Sequence changes in a nanobody designed against UPF0235 protein IPK28_11850

Target, UPF0235 protein IPK28_11850 from Devosiaceae: MNLRVTPNAGVDRIDGVERRDDGTEVLRVRVRAVPDRGRANAAVAELLAALLGVPRTAIALTSGETSRLKTVRVQGDSEAIRKRLAPLDPGAGG

Starting nanobody (the binder, numbered sequentially rather than by an antibody scheme): EVQLVESGGGVVQPGGSLRLSCVASRIIGRLLYVAWYRQTPGNQRDWLATIISDDSTNYADSVKGRFTVSRDNAKNTVYLQMNSLRPEDTALYYCRDILRGYWGQGTLVTVSS

Co-folded model of the target and the binder:
């Protein structure tokens, strides 16, 4: 799954899903951790694990270690994970 | 400032039950993605359960079958029902609004004879 990460924020939170021009979806994430090589990535993994209900070890950064545009792999049931992400569509309303 | 407020903690005998509640300190939008955690002294907060916008839930293996998360949308409140409590469930329990990044200050649960 694709992420846009804002490090050094005032809060750890999920901002929502952004759709890109090519139809891919990016989950926007803010973390308090500074963009020091391991800290922001660890905070992102913890936040996603809580969101998806998986162990932190199920989340692996696969690209963008030093970039705000990151890709992670989530070990687990792909349909269950997709289902948990689906309501984060910014157009879904409240 | 918006904070979450946990309530319902207390002292209970092994095998007993408690229900924790989680609400926002002021009116905000609906609590959609809420997780429960617990923490013992000297340790990190452990994730227990998450409830999402369609009331689907997921649980850590250590509490599956004993704890249930639910939501009352009319009261904008999320609950953690804890059954068959054991001494190792003694901890400070927190709720977290995952999307907005709010935490509560915690409610203490003590399971003791």
């Amino acid at each position: 799954m694709n992420l846009r990460v804002t490090p050094n924020a005032g809060v750890d939170r999920i901002d929502g899903v952004e759709r890109r021009d090519d139809g891919t979806e990016v989950l926007r994430v803010r973390v308090r951790a500074v963009p020091d090589r391991g800290r922001a990535n660890a905070a992102v993994a913890e936040l996603l694990a809580a969101l998806l209900g998986v162990p932190r070890t199920a989340i692996a950064l696969t690209s963008g270690e030093t970039s705000r545009l990151k890709t992670v792999r989530v070990q687990g049931d792909s349909e269950a994970i997709r289902k948990r992400l689906a309501p984060l569509d910014p157009g879904a309303g409240g | 400032e918006v904070q979450l407020v946990e309530s319902g903690g207390g002292v209970v005998q092994p095998g007993g039950s408690l229900r924790l509640s989680c609400v926002a300190s002021r009116i905000i939008g609906r609590l959609l993605y809420v997780a429960w955690y617990r923490q013992t002294p000297g340790n990190q907060r452990d994730w227990l359960a998450t409830i999402i916008s369609d009331d689907s839930t997921n649980y850590a293996d250590s509490v599956k079958g004993r704890f249930t998360v639910s939501r009352d949308n009319a009261k904008n409140t999320v609950y953690l029902q804890m059954n068959s409590l054991r001494p190792e469930d003694t901890a400070l329990y927190y709720c977290r609004d995952i999307l907005r990044g709010y935490w509560g200050q915690g409610t203490l649960v003590t399971v003791s004879s």

All complexes of target and binder were modeled, so both the structures and the binding outcomes are predictions rather than measurements.

(1) The first mutant of the starting binder, the initial reference, was p.Arg30Glu/p.Arg96Phe/p.Leu99Ala. Arg30 in CDR1 had no consistent target contact. In CDR3, Arg96 formed a salt bridge with target Glu46, while Leu99 lay against target Ile14 and Leu88 and hydrogen-bonded through its backbone to Arg13 and Ile14. The mutant ranked far worse. It could not be placed reliably on the target, possibly because a charge pair and a hydrophobic contact were removed together.

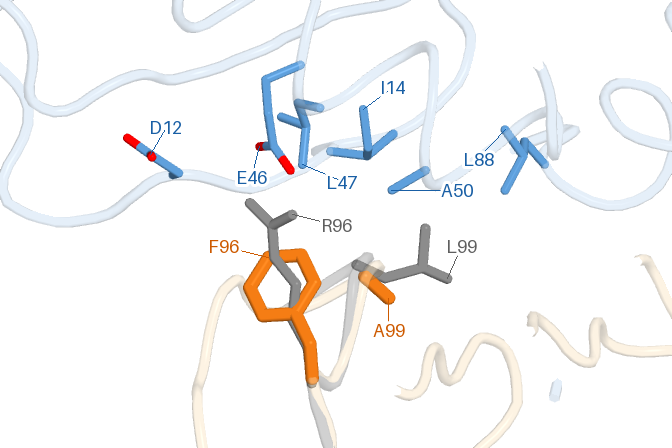
Binder changes p.Arg96Phe/p.Leu99Ala overlaid on the reference pose near target Ile14, Glu46 and Leu88, with old side chains gray, new ones orange and target residues blue. In every panel, a dashed line is a polar contact in that particular model; the text goes by what most predictions agree on, which may be fewer bonds.

(2) The changes p.Tyr33Arg/p.Ser53Ala/p.Arg96Leu involved all three binder CDRs. Tyr33 in CDR1 rested on target Leu51, Pro87 and Leu88 and hydrogen-bonded to the Arg84 backbone; Ser53 in CDR2 grazed target Pro87; Arg96 paired with target Glu46. Predicted affinity was far lower, and no dependable binding mode emerged. A charge facing the nonpolar patch and the loss of the salt bridge were both plausible causes.

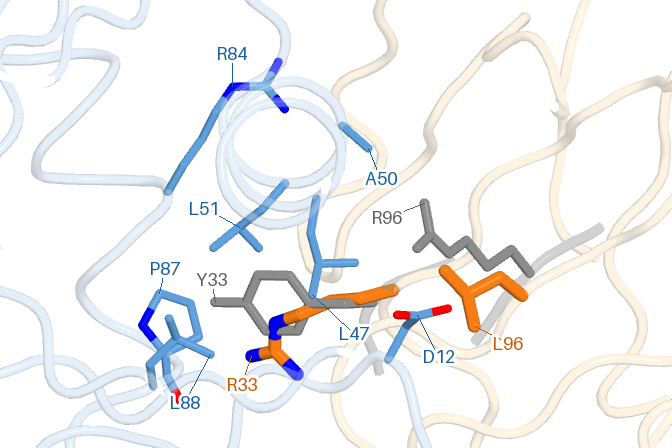
Binder changes p.Tyr33Arg/p.Arg96Leu with target Leu51, Arg84, Pro87 and Leu88.

(3) In p.Arg30Lys/p.Tyr33Gln/p.Leu99Pro, the noncontacting Arg30 was replaced along with Tyr33 and Leu99, which both touched target Leu88. The combination was predicted to destabilize the complex greatly, and its geometry was uncertain. Keeping binder Arg96 was therefore not sufficient. Glutamine lacks an aromatic face, and proline, having no amide hydrogen, may have disrupted backbone pairing with target Ile14.

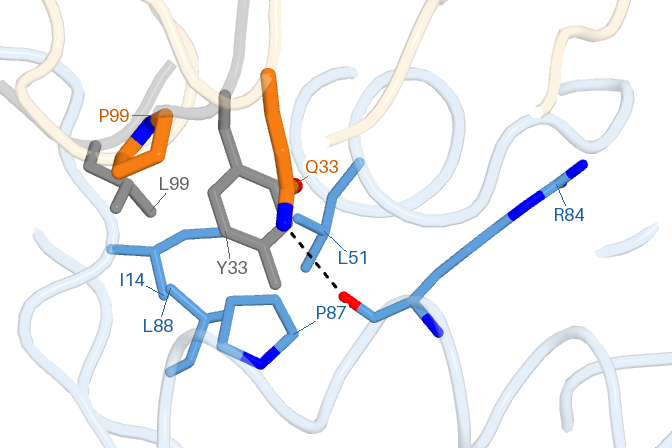
Binder changes p.Tyr33Gln/p.Leu99Pro with target Ile14, Leu51 and Leu88.

(4) Mutant p.Tyr33Glu/p.Arg96Leu altered the ring covering target Leu51, Pro87 and Leu88 and the partner of target Glu46. It ranked far below the reference and had no trustworthy pose. Burying a carboxylate among nonpolar residues is generally costly, which may have compounded the missing salt bridge.

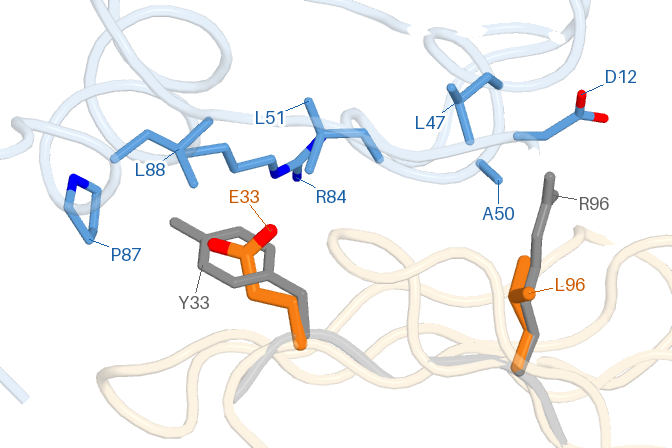
Binder changes p.Tyr33Glu/p.Arg96Leu overlaid on the reference pose near target Leu51, Pro87 and Leu88.

(5) Next came p.Tyr33Phe/p.Leu99Lys. Binder Tyr33 had hydrogen-bonded to the target Arg84 backbone, and Leu99 had contacted target Arg13, Ile14 and Leu88. This mutant ranked better and became the reference. Phe33 still covered target Leu51, Pro87 and Leu88 without the hydrogen bond, while Lys99 retained only the backbone pairing with target Ile14. The ring and that pairing apparently sufficed, although the contacts did not explain the gain.

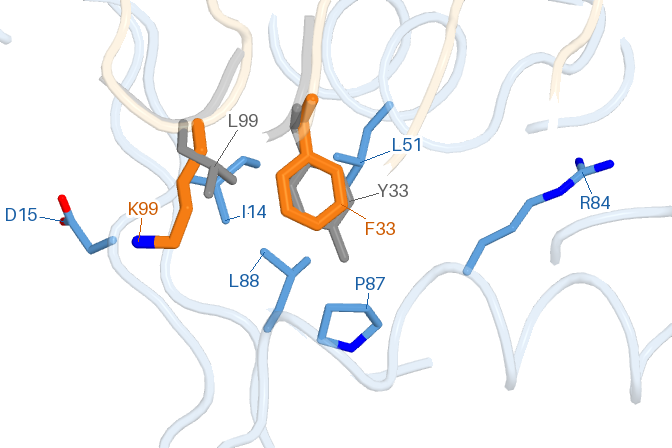
Binder changes p.Tyr33Phe/p.Leu99Lys with target Ile14, Leu51, Arg84 and Leu88.

(6) The new reference received p.Ser53Thr/p.Arg96Lys/p.Ile98His. Ser53 brushed target Pro87, Arg96 now bridged target Asp12 as well as Glu46, and Ile98 in CDR3 sat on the target helix at Ala50 and Leu51. The changes were predicted to weaken binding sharply, leaving no reliable contacts to inspect. Lysine kept the charge but perhaps lacked the reach of arginine, and histidine may have been too polar for the helix surface.

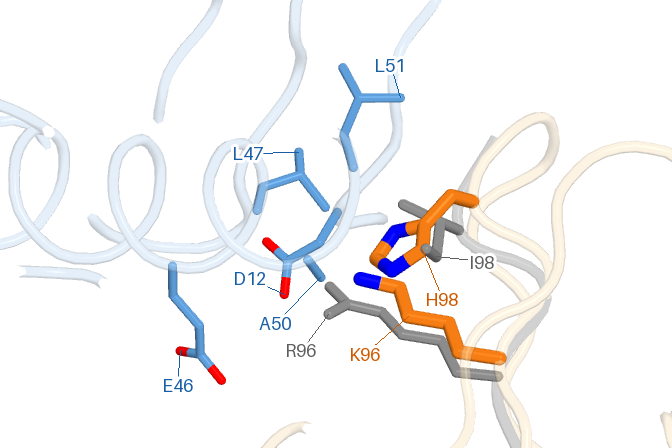
Binder changes p.Arg96Lys/p.Ile98His with target Asp12, Glu46, Ala50 and Leu51.

(7) Mutant p.Arg96Asp/p.Ile98Val/p.Gly101Val was confined to CDR3. Besides the salt-bridging Arg96 and helix-contacting Ile98, it changed Gly101, which skimmed the target loop from Val11 to Arg13. It ranked far lower, with its position on the target unresolved. Aspartate would probably be repelled by target Asp12 and Glu46, although either valine could have contributed.

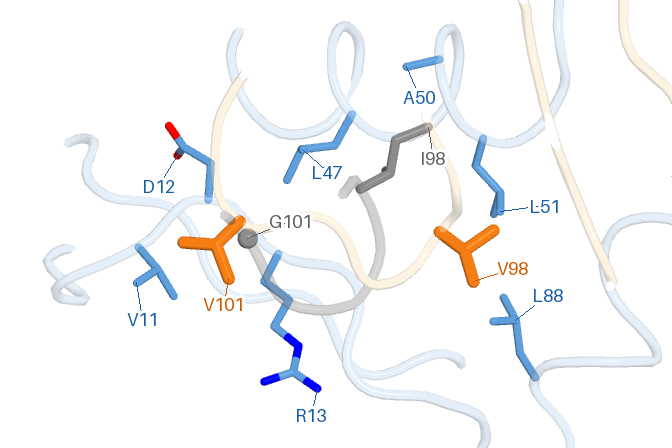
Binder changes p.Ile98Val/p.Gly101Val with target Val11, Asp12, Arg13, Ala50 and Leu51.

(8) With p.Ser53Tyr/p.Arg96Glu/p.Ile98Leu, the binder was altered where it met target Pro87, the Asp12 and Glu46 pair, and Ala50 and Leu51, respectively. Much lower predicted affinity followed, and the model settled on no convincing arrangement. An acid facing target acids was again a likely cause, but could not be separated from the other changes.

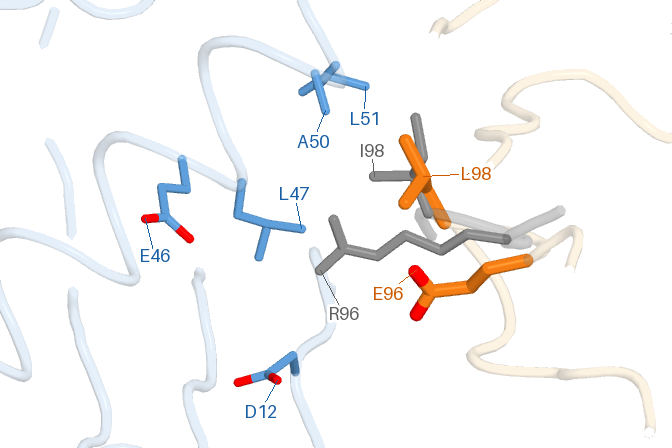
Binder changes p.Arg96Glu/p.Ile98Leu with target Asp12, Glu46, Ala50 and Leu51.

(9) The pair p.Phe33Met/p.Thr50Asp replaced the ring on target Leu51, Pro87 and Leu88 and a CDR2 threonine that hydrogen-bonded to the backbone of target Ala50. It was predicted to destabilize the complex severely. No credible pose was obtained. Ionized aspartate cannot donate a hydrogen bond as threonine does, and flexible methionine may have substituted poorly for a flat ring.

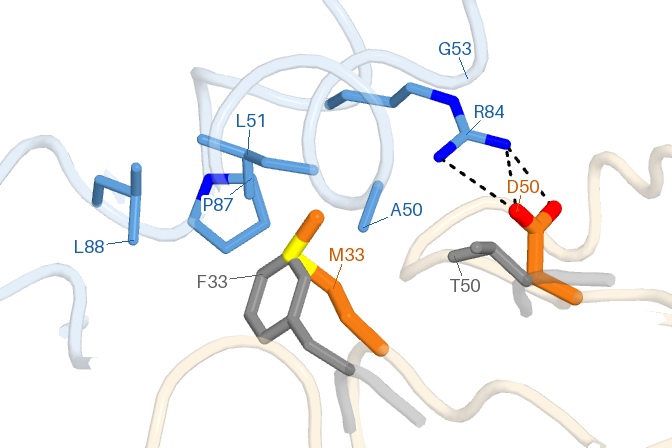
Binder changes p.Phe33Met/p.Thr50Asp with target Ala50, Leu51, Pro87 and Leu88.

(10) Mutant p.Phe33Tyr/p.Ile98Val/p.Gly101Arg changed Phe33 and Ile98, both touching target Leu51, and Gly101, at the edge of target Val11 to Arg13. It ranked far worse and could not be positioned with confidence. Because tyrosine had been accommodated in the starting design, the likelier causes were reduced packing by valine or a bulky cation near target Arg13.

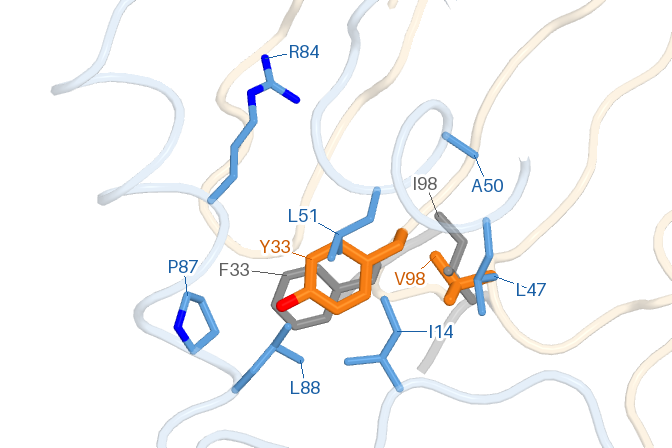
Binder changes p.Phe33Tyr/p.Ile98Val with target Ala50, Leu51, Arg84 and Pro87.

(11) In p.Phe33Tyr/p.Ser53Pro/p.Asp55Gly, the same change at the ring over target Leu51 accompanied two in CDR2, where Ser53 lightly touched target Pro87 and Asp55 had no persistent partner. Predicted affinity was higher, and all three changes were carried forward. Tyr33 regained its hydrogen bond to the target Arg84 backbone and also leaned on that residue, while Pro53 packed against target Pro87. These additions, perhaps with an altered loop shape, seemed to outweigh a new like-charge approach between binder Lys99 and target Arg13.

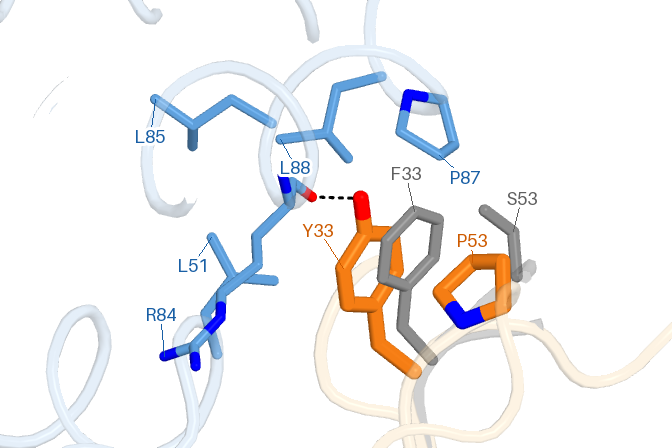
Binder changes p.Phe33Tyr/p.Ser53Pro with target Leu51, Arg84, Pro87 and Leu88.

(12) Mutant p.Tyr33His/p.Ile98Phe/p.Lys99Trp followed. In the reference, Tyr33 contacted target Leu51, Arg84, Pro87 and Leu88; Ile98 met target Ala50 and Leu51; and Lys99 paired with the target Ile14 backbone and touched Leu88. The mutant ranked worse. His33 kept the hydrogen bond to target Arg84 but no longer packed there. Phe98 additionally reached target Leu47 and took over the Ile14 pairing, while Trp99 lay on target Gly16 and Leu88. The larger rings may have pushed CDR3 into a less favorable register.

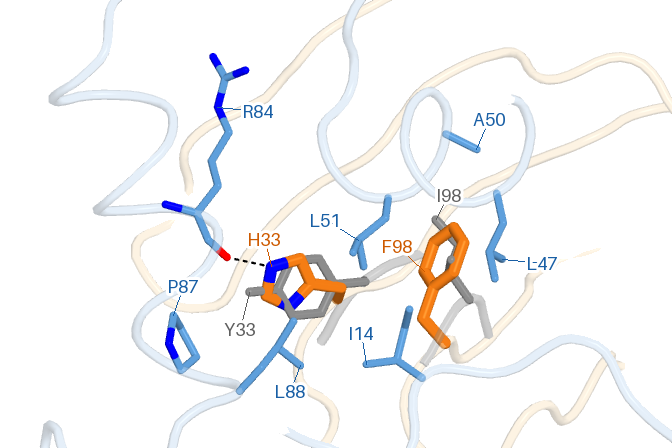
Binder changes p.Tyr33His/p.Ile98Phe with target Ile14, Leu47, Leu51 and Arg84.

(13) The set p.Ile52Lys/p.Ile98Lys/p.Arg100Ile affected CDR2 Ile52, which lay against target Arg84; Ile98, on target Ala50 and Leu51; and CDR3 Arg100, in marginal contact with target Val11 and Arg13. It was predicted to weaken binding greatly and gave no well-defined complex. One lysine would have faced a like charge and the other a nonpolar surface, and either might account for the result.

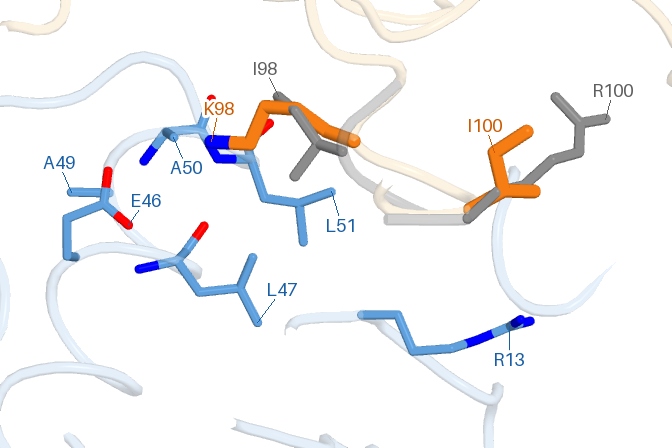
Binder changes p.Ile98Lys/p.Arg100Ile overlaid on the reference pose near target Arg13, Ala50 and Leu51.

(14) The same isoleucines, on target Arg84 and on Ala50 and Leu51, were exchanged in p.Ile52Tyr/p.Ile98Thr. This mutant ranked lower than the reference. Tyr52 touched target Leu52 and Arg84 and hydrogen-bonded to the Gly53 backbone, whereas Thr98 held only target Leu51. Binder Lys99 and Arg100 gained hydrogen bonds to target Ile14 and Arg13, respectively, and the like-charge approach disappeared. The added polar contacts apparently did not compensate for poorer hydrophobic coverage of the helix.

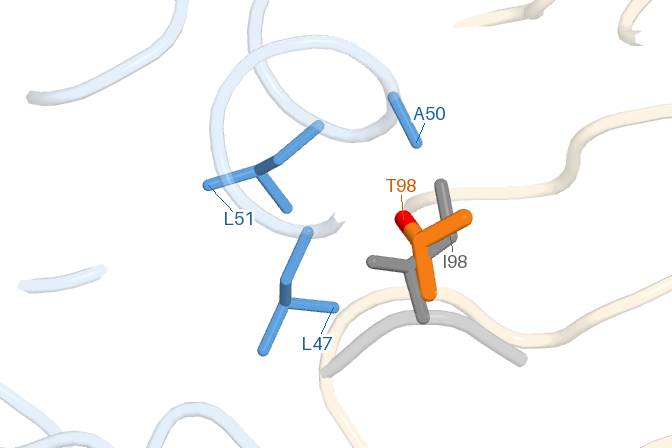
Binder change p.Ile98Thr with target Leu47, Ala50 and Leu51.

(15) Mutant p.Thr50Ile/p.Ile98Tyr/p.Gly101Val replaced Thr50, which hydrogen-bonded to the target Ala50 backbone and touched Gly53, together with Ile98 on the target helix and Gly101 beside target Val11 to Arg13. Its predicted affinity was far lower, and its binding mode remained undetermined. Removal of the threonine hydroxyl or crowding by the larger CDR3 side chains could have been responsible.

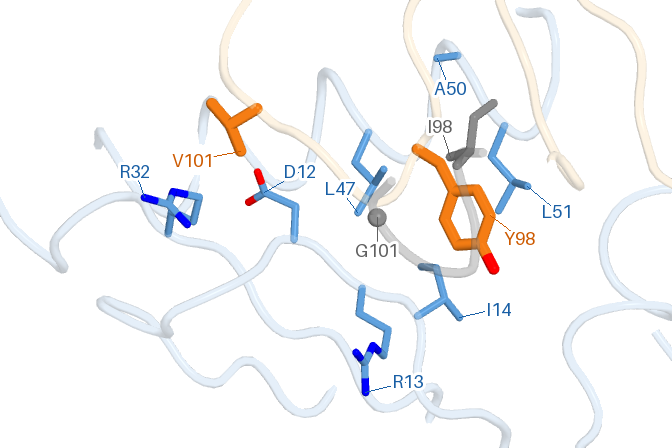
Binder changes p.Ile98Tyr/p.Gly101Val with target Asp12, Arg13, Ala50 and Leu51.

(16) In p.Leu32Ser/p.Thr57Val/p.Lys99Val, neither Leu32 (CDR1) nor Thr57 (CDR2) had engaged the target steadily, whereas Lys99 had paired with target Ile14, touched Leu88 and approached Arg13. The changes were predicted to strengthen binding, and the mutant became the reference. Val99 preserved the backbone pairing and packed against target Ile14; Ser32 and Val57 made no lasting contact. Exchanging charge repulsion for a compact nonpolar contact was a plausible explanation, although indirect effects of the other changes were not excluded.

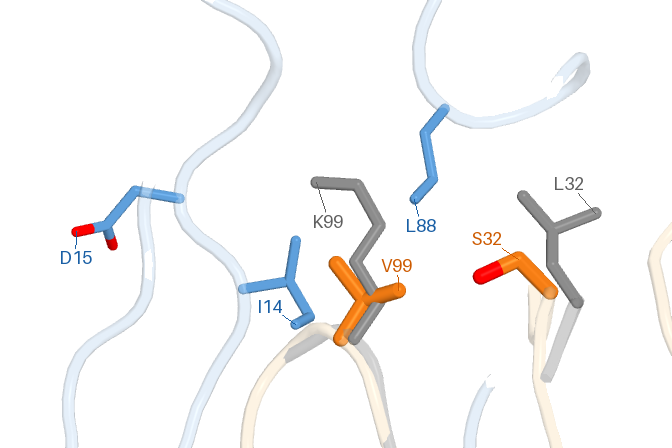
Binder changes p.Leu32Ser/p.Lys99Val with target Ile14, Asp15 and Leu88.

(17) The changes p.Tyr33Trp/p.Arg96Tyr were made at the ring on target Leu51, Pro87 and Leu88 and at the salt bridge to target Glu46. The mutant ranked far worse, with no reliable placement. Tyrosine could not supply the positive charge, and tryptophan may have been too large for the patch.

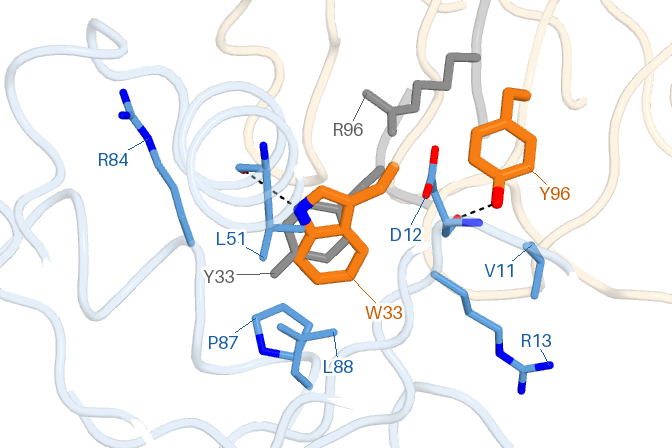
Binder changes p.Tyr33Trp/p.Arg96Tyr with target Asp12, Leu51, Arg84 and Pro87.

(18) Mutant p.Ile98Leu/p.Arg100Val altered the residue on target Ala50 and Leu51 and one that grazed target Val11 and Arg13. It was predicted to destabilize the complex. Leu98 and Val100 kept those contacts, but the backbone pairing with target Ile14 moved from Val99 to Leu98. Val99 also lost its packing on Ile14, and binder Asn58 in CDR2 lost its hydrogen bond to the target Gly53 backbone. As in mutant 12, removing the β-branch at position 98 may have shifted CDR3.

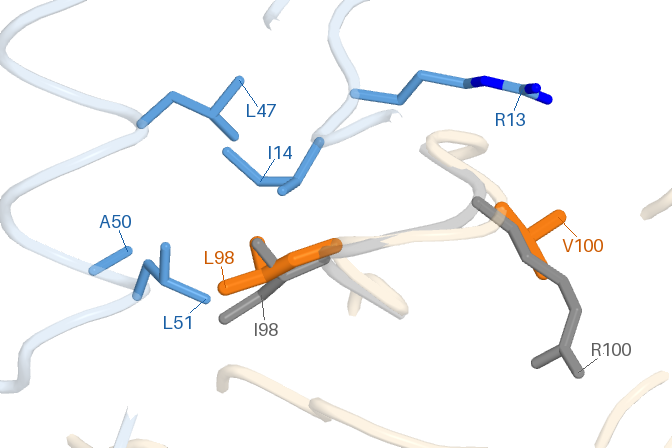
Binder changes p.Ile98Leu/p.Arg100Val with target Arg13, Ile14, Ala50 and Leu51.

The best design overall was mutant 16, which differed from the start by p.Leu32Ser/p.Ser53Pro/p.Asp55Gly/p.Thr57Val/p.Leu99Val. It ranked far better than the starting nanobody, and its interface was predicted with moderate confidence.

Final sequence: EVQLVESGGGVVQPGGSLRLSCVASRIIGRLSYVAWYRQTPGNQRDWLATIIPDGSVNYADSVKGRFTVSRDNAKNTVYLQMNSLRPEDTALYYCRDIVRGYWGQGTLVTVSS

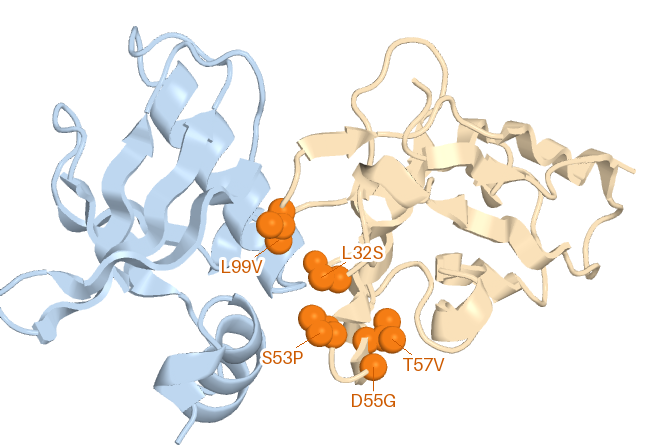
The whole final complex, with the target pale blue, the binder pale orange and side chains differing from the start shown as orange spheres.

Taken together, the predictions favored a binder that covered the target's nonpolar helical surface with closely fitting side chains. This meant tyrosine or phenylalanine at binder position 33 over target Leu51, Pro87 and Leu88, and isoleucine at 98 on target Ala50 and Leu51, alongside arginine at 96 opposite target Glu46. Every mutant replacing Arg96 or Ile98 ranked lower, even with conservative substitutions, although no change was tested alone. At position 99, the preferred arrangement was a backbone hydrogen bond to target Ile14 with a compact, uncharged side chain such as valine.

In CDR2, the favored design used Thr50 and Asn58 as small polar partners for the target backbone at Ala50, Leu52 and Gly53, with nonpolar Ile52 on target Arg84 and Pro53 on target Pro87. The framework added Tyr37, hydrogen-bonded to target Glu46, and Trp47, against target Ala50 and Gly53; neither was varied. The predictions disfavored combinations that placed charged or polar replacements on the hydrophobic surface, removed or reversed the charge at binder position 96, replaced Thr50 or Ile52, enlarged Gly101, or moved the pairing with target Ile14 away from position 99.